Researcher: What is the target, and where does the binder sit?

Modeller: It is a Rha family transcriptional regulator from Bacillales. A 93-residue helical minibinder is modelled against a site made of helices and loops.

Researcher: The target's sequence is: MNNLAVLDKNNTLNSREVAEMVEKRHSDLLRDIETYIRYINQNAKLRSDDFFSESTYQAGTGKDYKCYEITKMGCEMIANKLTGAKGIQFTALFVQKFNKLEAKEMQTFYIPGTYAEALTLATETS

The starting binder is: SEKKKQAKKDNREEEEEKKRQEEEDEKREKEIREAGGGVEEKMEKFEKQRALRDIKRRMRSAKKLLKKGVITQELFDDLMNYYKSKYAAAEAQ

Predicted starting complex, target first:
């Protein structure tokens, strides 16, 4: 019974993907994130892990490079620092991506007990 | 082209207005801190009003993006639900 273990994971976006969405170099976004982590750490009520989790990815011949897994709260912080239309466009993109991830997570954990329940789920739309 | 020139001009005007608003906010914040007496309460009220205003501005910008075809109706609906939720949460504080 591993359905509960999937619910414990926070949905995130990788910083490489977010960098493409905000049209920044990944290295530039990393510097921004590290600045935001410093701001977060100045407030005892906040935890940087709720926004950004350090991770690695492999490139070339197996060398590890830094990246971050970014939560919805982390994306909100990034969006608030963007000006004009870029902030709105990024927000639209991450909101849709997180909505899809959350919907997929619910599908994984909900197993219809009968054909009627399955049919109801298939016919309901948003 | 003419469309790109107009979009570039519109973006510049929006950024200039945002700068003016930020300058007004900084001035207002300084006035609150210098006036004394209830600074924390006045600052909390100011920050709440600023947050509510900024959410409304973002909602208006989202409507413009929809009209320009930059975002789809589906994305716009999700975005507006998101902003309405943020507005309600900020207002309740």

How are mutants judged?

Modeller: Each effect reflects how a prediction rates the interface, so structures and outcomes alike are computed, not measured. Every mutant is made from, and compared with, the best binder so far, called the template.

Researcher: Does E to I at position 15, with L to T at position 75, loosen the binder's hold?

Modeller: No, the predicted hold becomes much firmer, and this mutant becomes the template. In helix 1, position 15 gives up a glancing contact with target T83. In helix 3, the smaller threonine only grazes target A92 and Q96, where leucine rests. Binder Y82 also gains target F94. Neither edit can be credited alone.

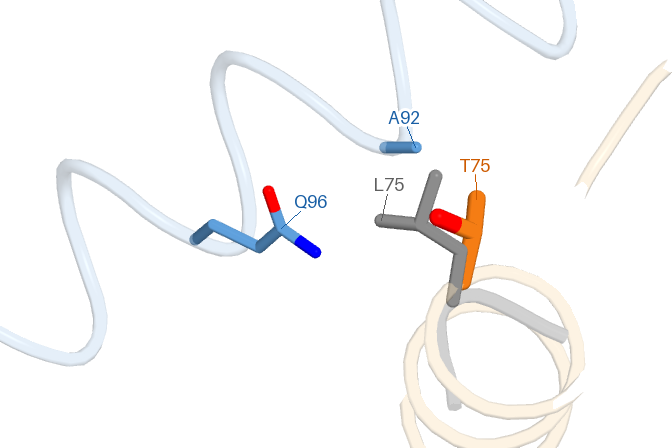
L to T at position 75 beside target A92 and Q96, with the old side chain gray, the new one orange and target residues blue. Dashes in these pictures mark polar contacts in a single prediction; the text follows the consensus of the predictions, so the two can differ.

Researcher: Should I expect Y to I at position 82 to boost binding?

Modeller: No, expect a steep decline. This helix 3 tyrosine hydrogen-bonds to target E76 and lies against target T91, F94 and V95. The mutant cannot be placed reliably, plausibly because isoleucine lacks both the hydroxyl and the broad ring.

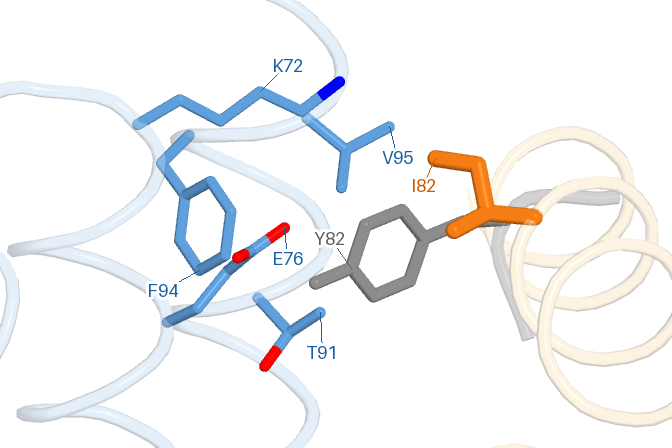
Y to I at position 82, overlaid on the template's pose, with target K72, E76, T91, F94 and V95.

Researcher: Tell me whether E to Y at position 14 affects binding.

Modeller: It seems to: predicted binding weakens. Glutamate in helix 1 just brushes target G84, whereas tyrosine covers target T83 and G84, and binder I15 also reaches that threonine. The added contacts don't explain the decline.

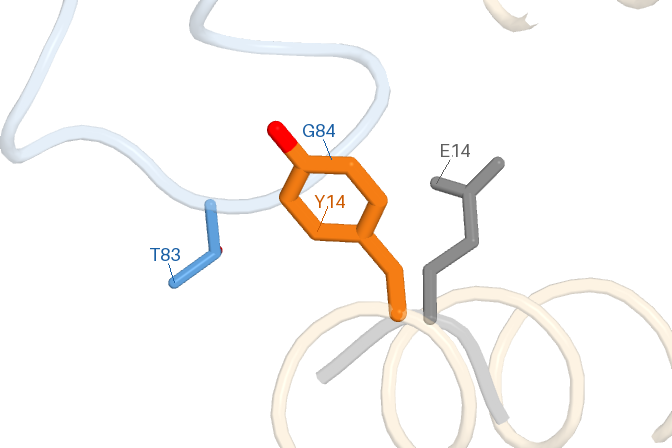
E to Y at position 14 beside target T83 and G84.

Researcher: Is I to W at position 15, with D to H at position 78, likely to strengthen binding?

Modeller: No, it is predicted to weaken it. Neither residue at 15 has a lasting contact. In helix 3, histidine replaces aspartate's hydrogen bond to target Q96 with one to that residue's backbone and adds target V95. Binder Y82 loses target F94. Either edit could be responsible.

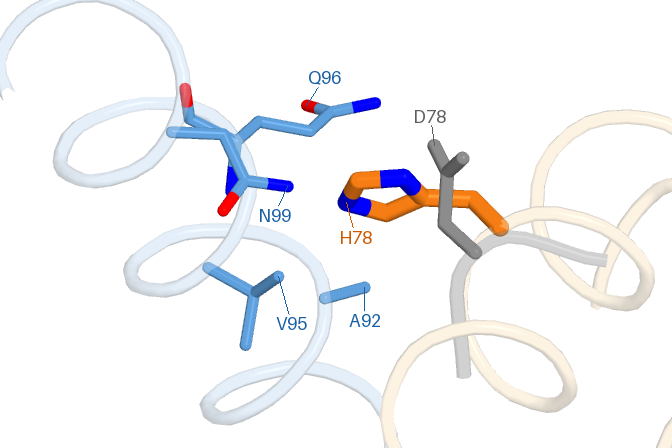
D to H at position 78 near target V95 and Q96.

Researcher: Does R to Y at position 58, with K to H at position 86, reduce the hold?

Modeller: Yes, the modelled hold is greatly reduced. In helix 2, tyrosine keeps target I88 but bonds to target N80's side chain instead of its backbone. In helix 3, histidine meets target Y115 and trades lysine's salt bridge with target E76 for a hydrogen bond. Losing that charge pairing may contribute.

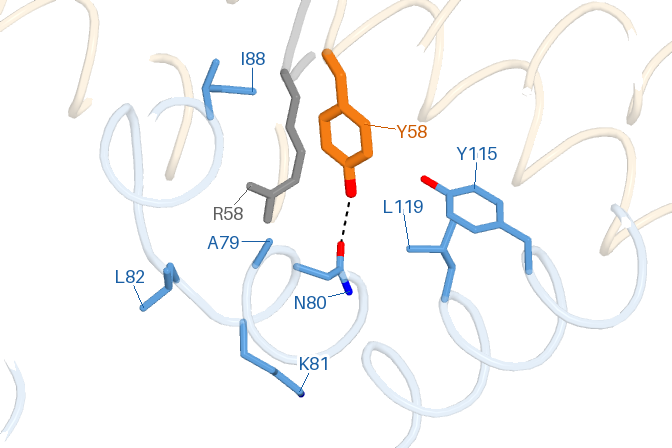
R to Y at position 58 near target N80 and I88.

Researcher: Should I expect a boost from Y to E at position 82 plus Y to N at position 83?

Modeller: No, expect a large decline. Both binder tyrosines lean on target T91, and with small polar replacements no dependable pose emerges. This fits a need for the ring at 82, though position 83's share is unknown.

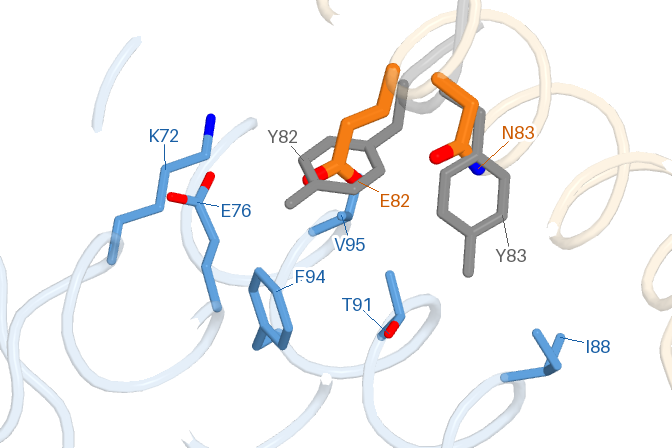
Y to E at position 82 and Y to N at position 83, overlaid on the template's pose, near target E76, I88 and T91.

Researcher: Tell me whether R to D at position 58, with D to I at position 78, affects binding.

Modeller: It seems to: computed binding improves, and both edits join the template. Aspartate keeps target I88 but releases target N80. Isoleucine gives up a hydrogen bond to lie against target V95 and Q96, where a nonpolar side chain may suit the valine. Binder I15 gains target T83 and binder E40 pairs with target K45, while binder Y82 loses target F94 and binder K86 its salt bridge.

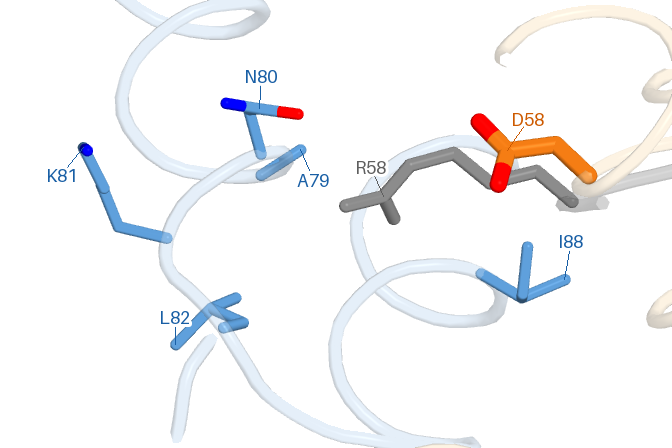
R to D at position 58 near target N80 and I88.

Researcher: Is E to M at position 14 likely to strengthen binding?

Modeller: Yes, that is the prediction, and the edit is kept. Methionine settles against target G84 and A85, where glutamate only skims the glycine, and binder I15 gains target G84. A flexible nonpolar chain may fit this loop better than a charge or tyrosine's rigid ring.

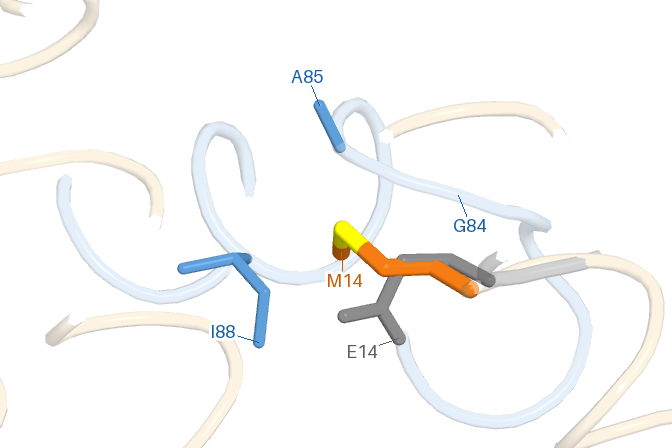
E to M at position 14 beside target G84, A85 and I88.

Researcher: Does I to M at position 55 reduce the hold?

Modeller: Yes, the predicted hold drops sharply. Neither side chain in helix 2 touches the target consistently, so contacts don't explain it. Isoleucine might support the binder's own fold.

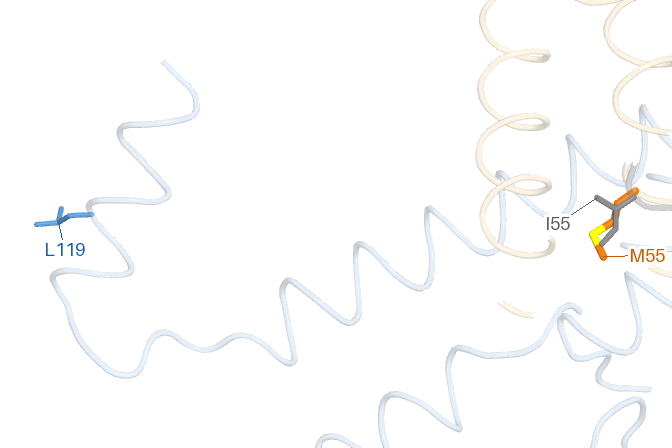
I to M at position 55, with target L119.

Researcher: Should I expect K to T at position 68 to boost binding?

Modeller: Yes, a boost is predicted, and the template takes this edit. Neither residue at this helix 2 position has a stable target contact, leaving the cause unclear.

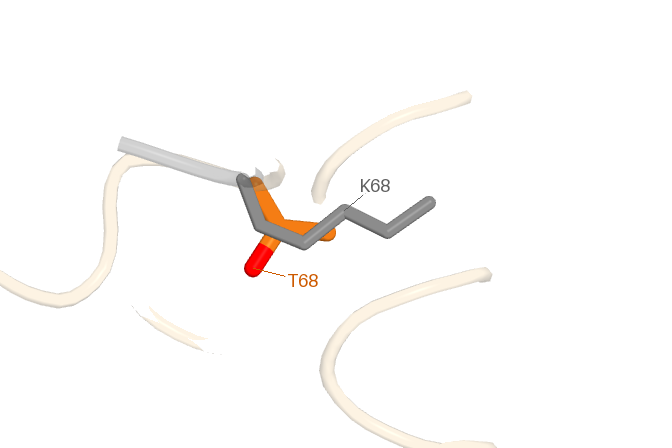
K to T at position 68, with no target residue close enough to draw.

Researcher: Tell me whether M to E at position 14, with Y to F at position 83, affects binding.

Modeller: It seems to: modelled binding weakens. Glutamate retains target G84 but loses target A85, and binder K18 loses its bond to target N80's backbone. Phenylalanine grazes target T91, as tyrosine does, but no longer target I88. This agrees with methionine's earlier advantage, although position 83 may contribute.

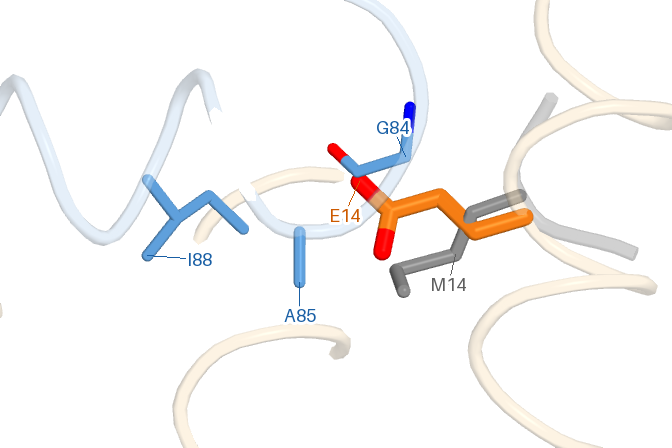
M to E at position 14 beside target G84, A85 and I88.

Researcher: Is K to L at position 18, with E to Y at position 40, likely to strengthen binding?

Modeller: No, it is predicted to weaken it greatly. Leucine in helix 1 cannot make lysine's hydrogen bonds to the backbone of target N80 and L82. Tyrosine in helix 2 forfeits the salt bridge with target K45. The binder shifts, and its N11, M14 and I15 lose loop contacts, suggesting that one or both polar links hold it in register.

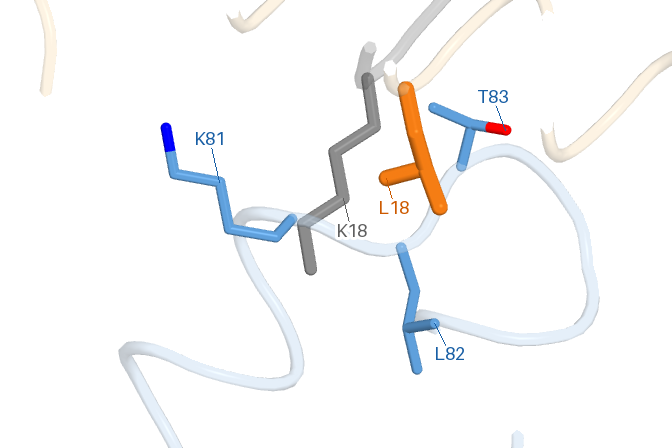
K to L at position 18 near target K81, L82 and T83.

Researcher: Does E to L at position 44, with V to R at position 70, reduce the hold?

Modeller: No, the computed hold is about the same, so the template stays. Leucine in helix 2 drops a salt bridge with target K45. Arginine, in a binder loop, brushes target A85 as well as valine's neighbor, target Q89. That bridge may be dispensable, unless the edits offset each other.

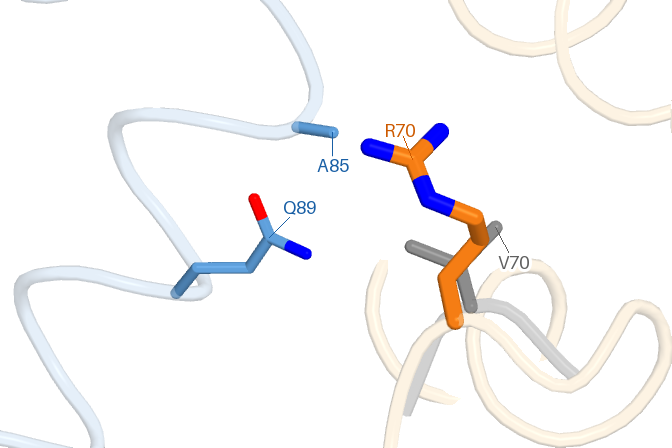
V to R at position 70 near target A85 and Q89.

Researcher: Should I expect N to E at position 11 to boost binding?

Modeller: No, expect essentially no change, and the template keeps asparagine. Glutamate in helix 1 adds contact with target G84 and preserves the hydrogen bond to target A85's backbone, which may be why it is tolerated.

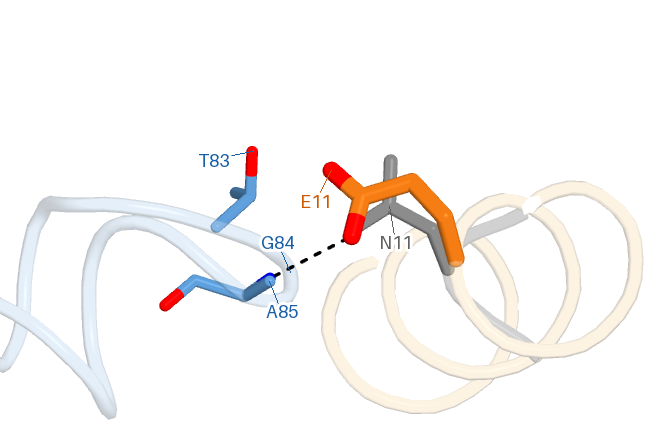
N to E at position 11 beside target T83, G84 and A85.

Researcher: Tell me whether N to L at position 11, with E to R at position 44, affects binding.

Modeller: It seems to: predicted binding weakens. Leucine rests on target G84 and A85 without the hydrogen bond, and binder M14 and I15 lose loop contacts. Positions 40 and 44 both lose their bridges to target K45, perhaps because arginine repels it.

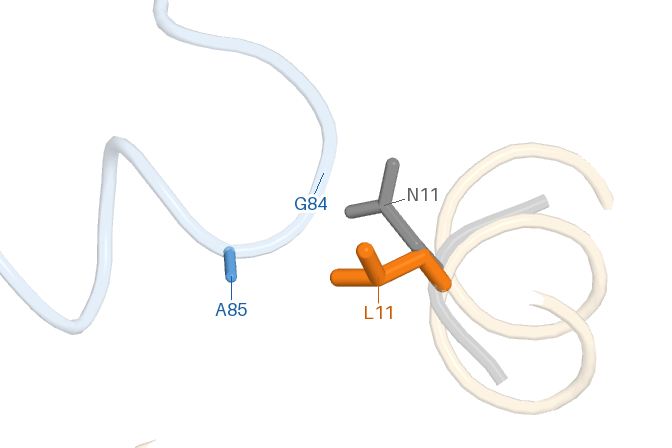
N to L at position 11 beside target G84 and A85.

Researcher: Is N to Y at position 11, with K to H at position 86, likely to strengthen binding?

Modeller: No, much weaker binding is expected. Tyrosine loses the backbone bond and merely skims target G84 and A85. Histidine hydrogen-bonds to target E76, which the template's lysine hardly reaches, but binder D58 and S61 leave target I88. Both mutants carrying this histidine fare badly, though neither isolates it.

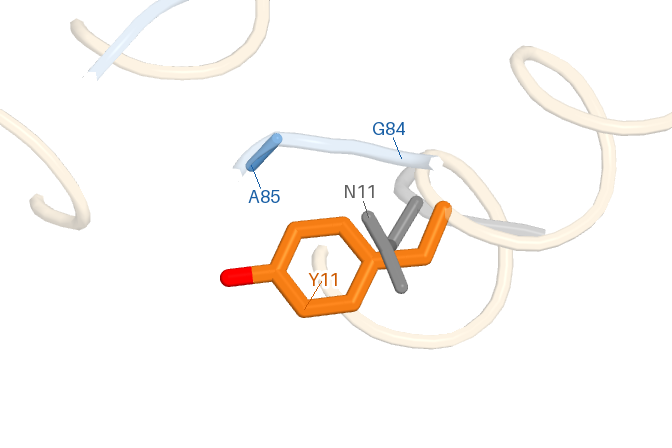
N to Y at position 11 beside target G84 and A85.

Researcher: Does L to M at both positions 65 and 79 reduce the hold?

Modeller: Yes, the modelled hold is reduced. Position 65 in helix 2 keeps target A85 and I88 and adds target Q89. Position 79 in helix 3 keeps target T91 and A92 but loses target I88, and binder Y82 no longer presses against target E76 or F94. Branched leucine may fit this patch more snugly.

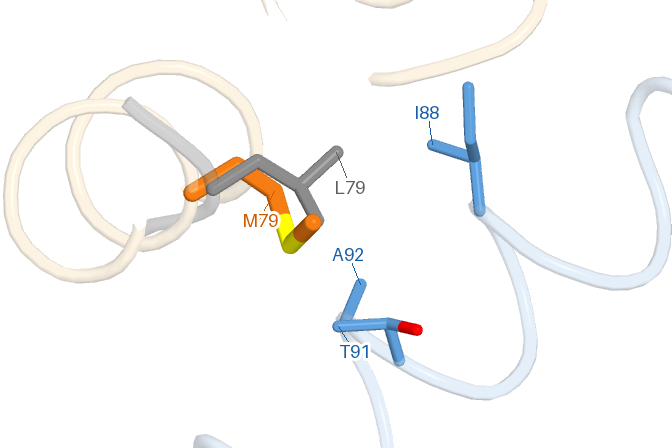
L to M at position 79 beside target I88, T91 and A92.

Researcher: Which design ranks best overall?

Modeller: The template carrying M14, I15, D58, T68, T75 and I78, which is predicted to bind far better than the start. Its sequence is: SEKKKQAKKDNREMIEEKKRQEEEDEKREKEIREAGGGVEEKMEKFEKQRALRDIKRDMRSAKKLLKTGVITQETFDILMNYYKSKYAAAEAQ

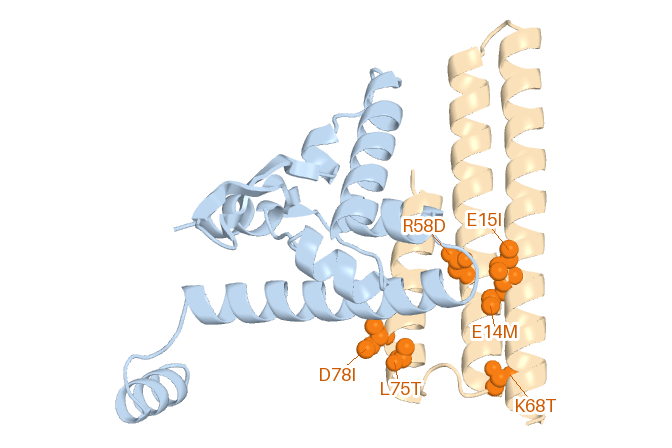
The final complex, with the target pale blue, the binder pale orange and side chains that differ from the start as orange spheres.

Researcher: What does this target want from a binder?

Modeller: The predictions favor tyrosine at binder position 82, bonding to target E76 with its ring against target T91, F94 and V95. Nonpolar binder L65, I78 and L79 cover the neighboring helical surface. Around the target's T83 to A85, they favor methionine at binder position 14 beside I15, with a hydrogen-bonding asparagine or glutamate at 11. Binder K18 reaching the target backbone and an acidic residue at 40 facing target K45 also look useful, though they are only edited together.

Away from the contacts, they favor isoleucine at 55 and threonine at 68. They disfavor losing the tyrosine at 82 or adding one at 14 and, less certainly, leucine or tyrosine at 11, histidine at 86, and methionines at 65 and 79.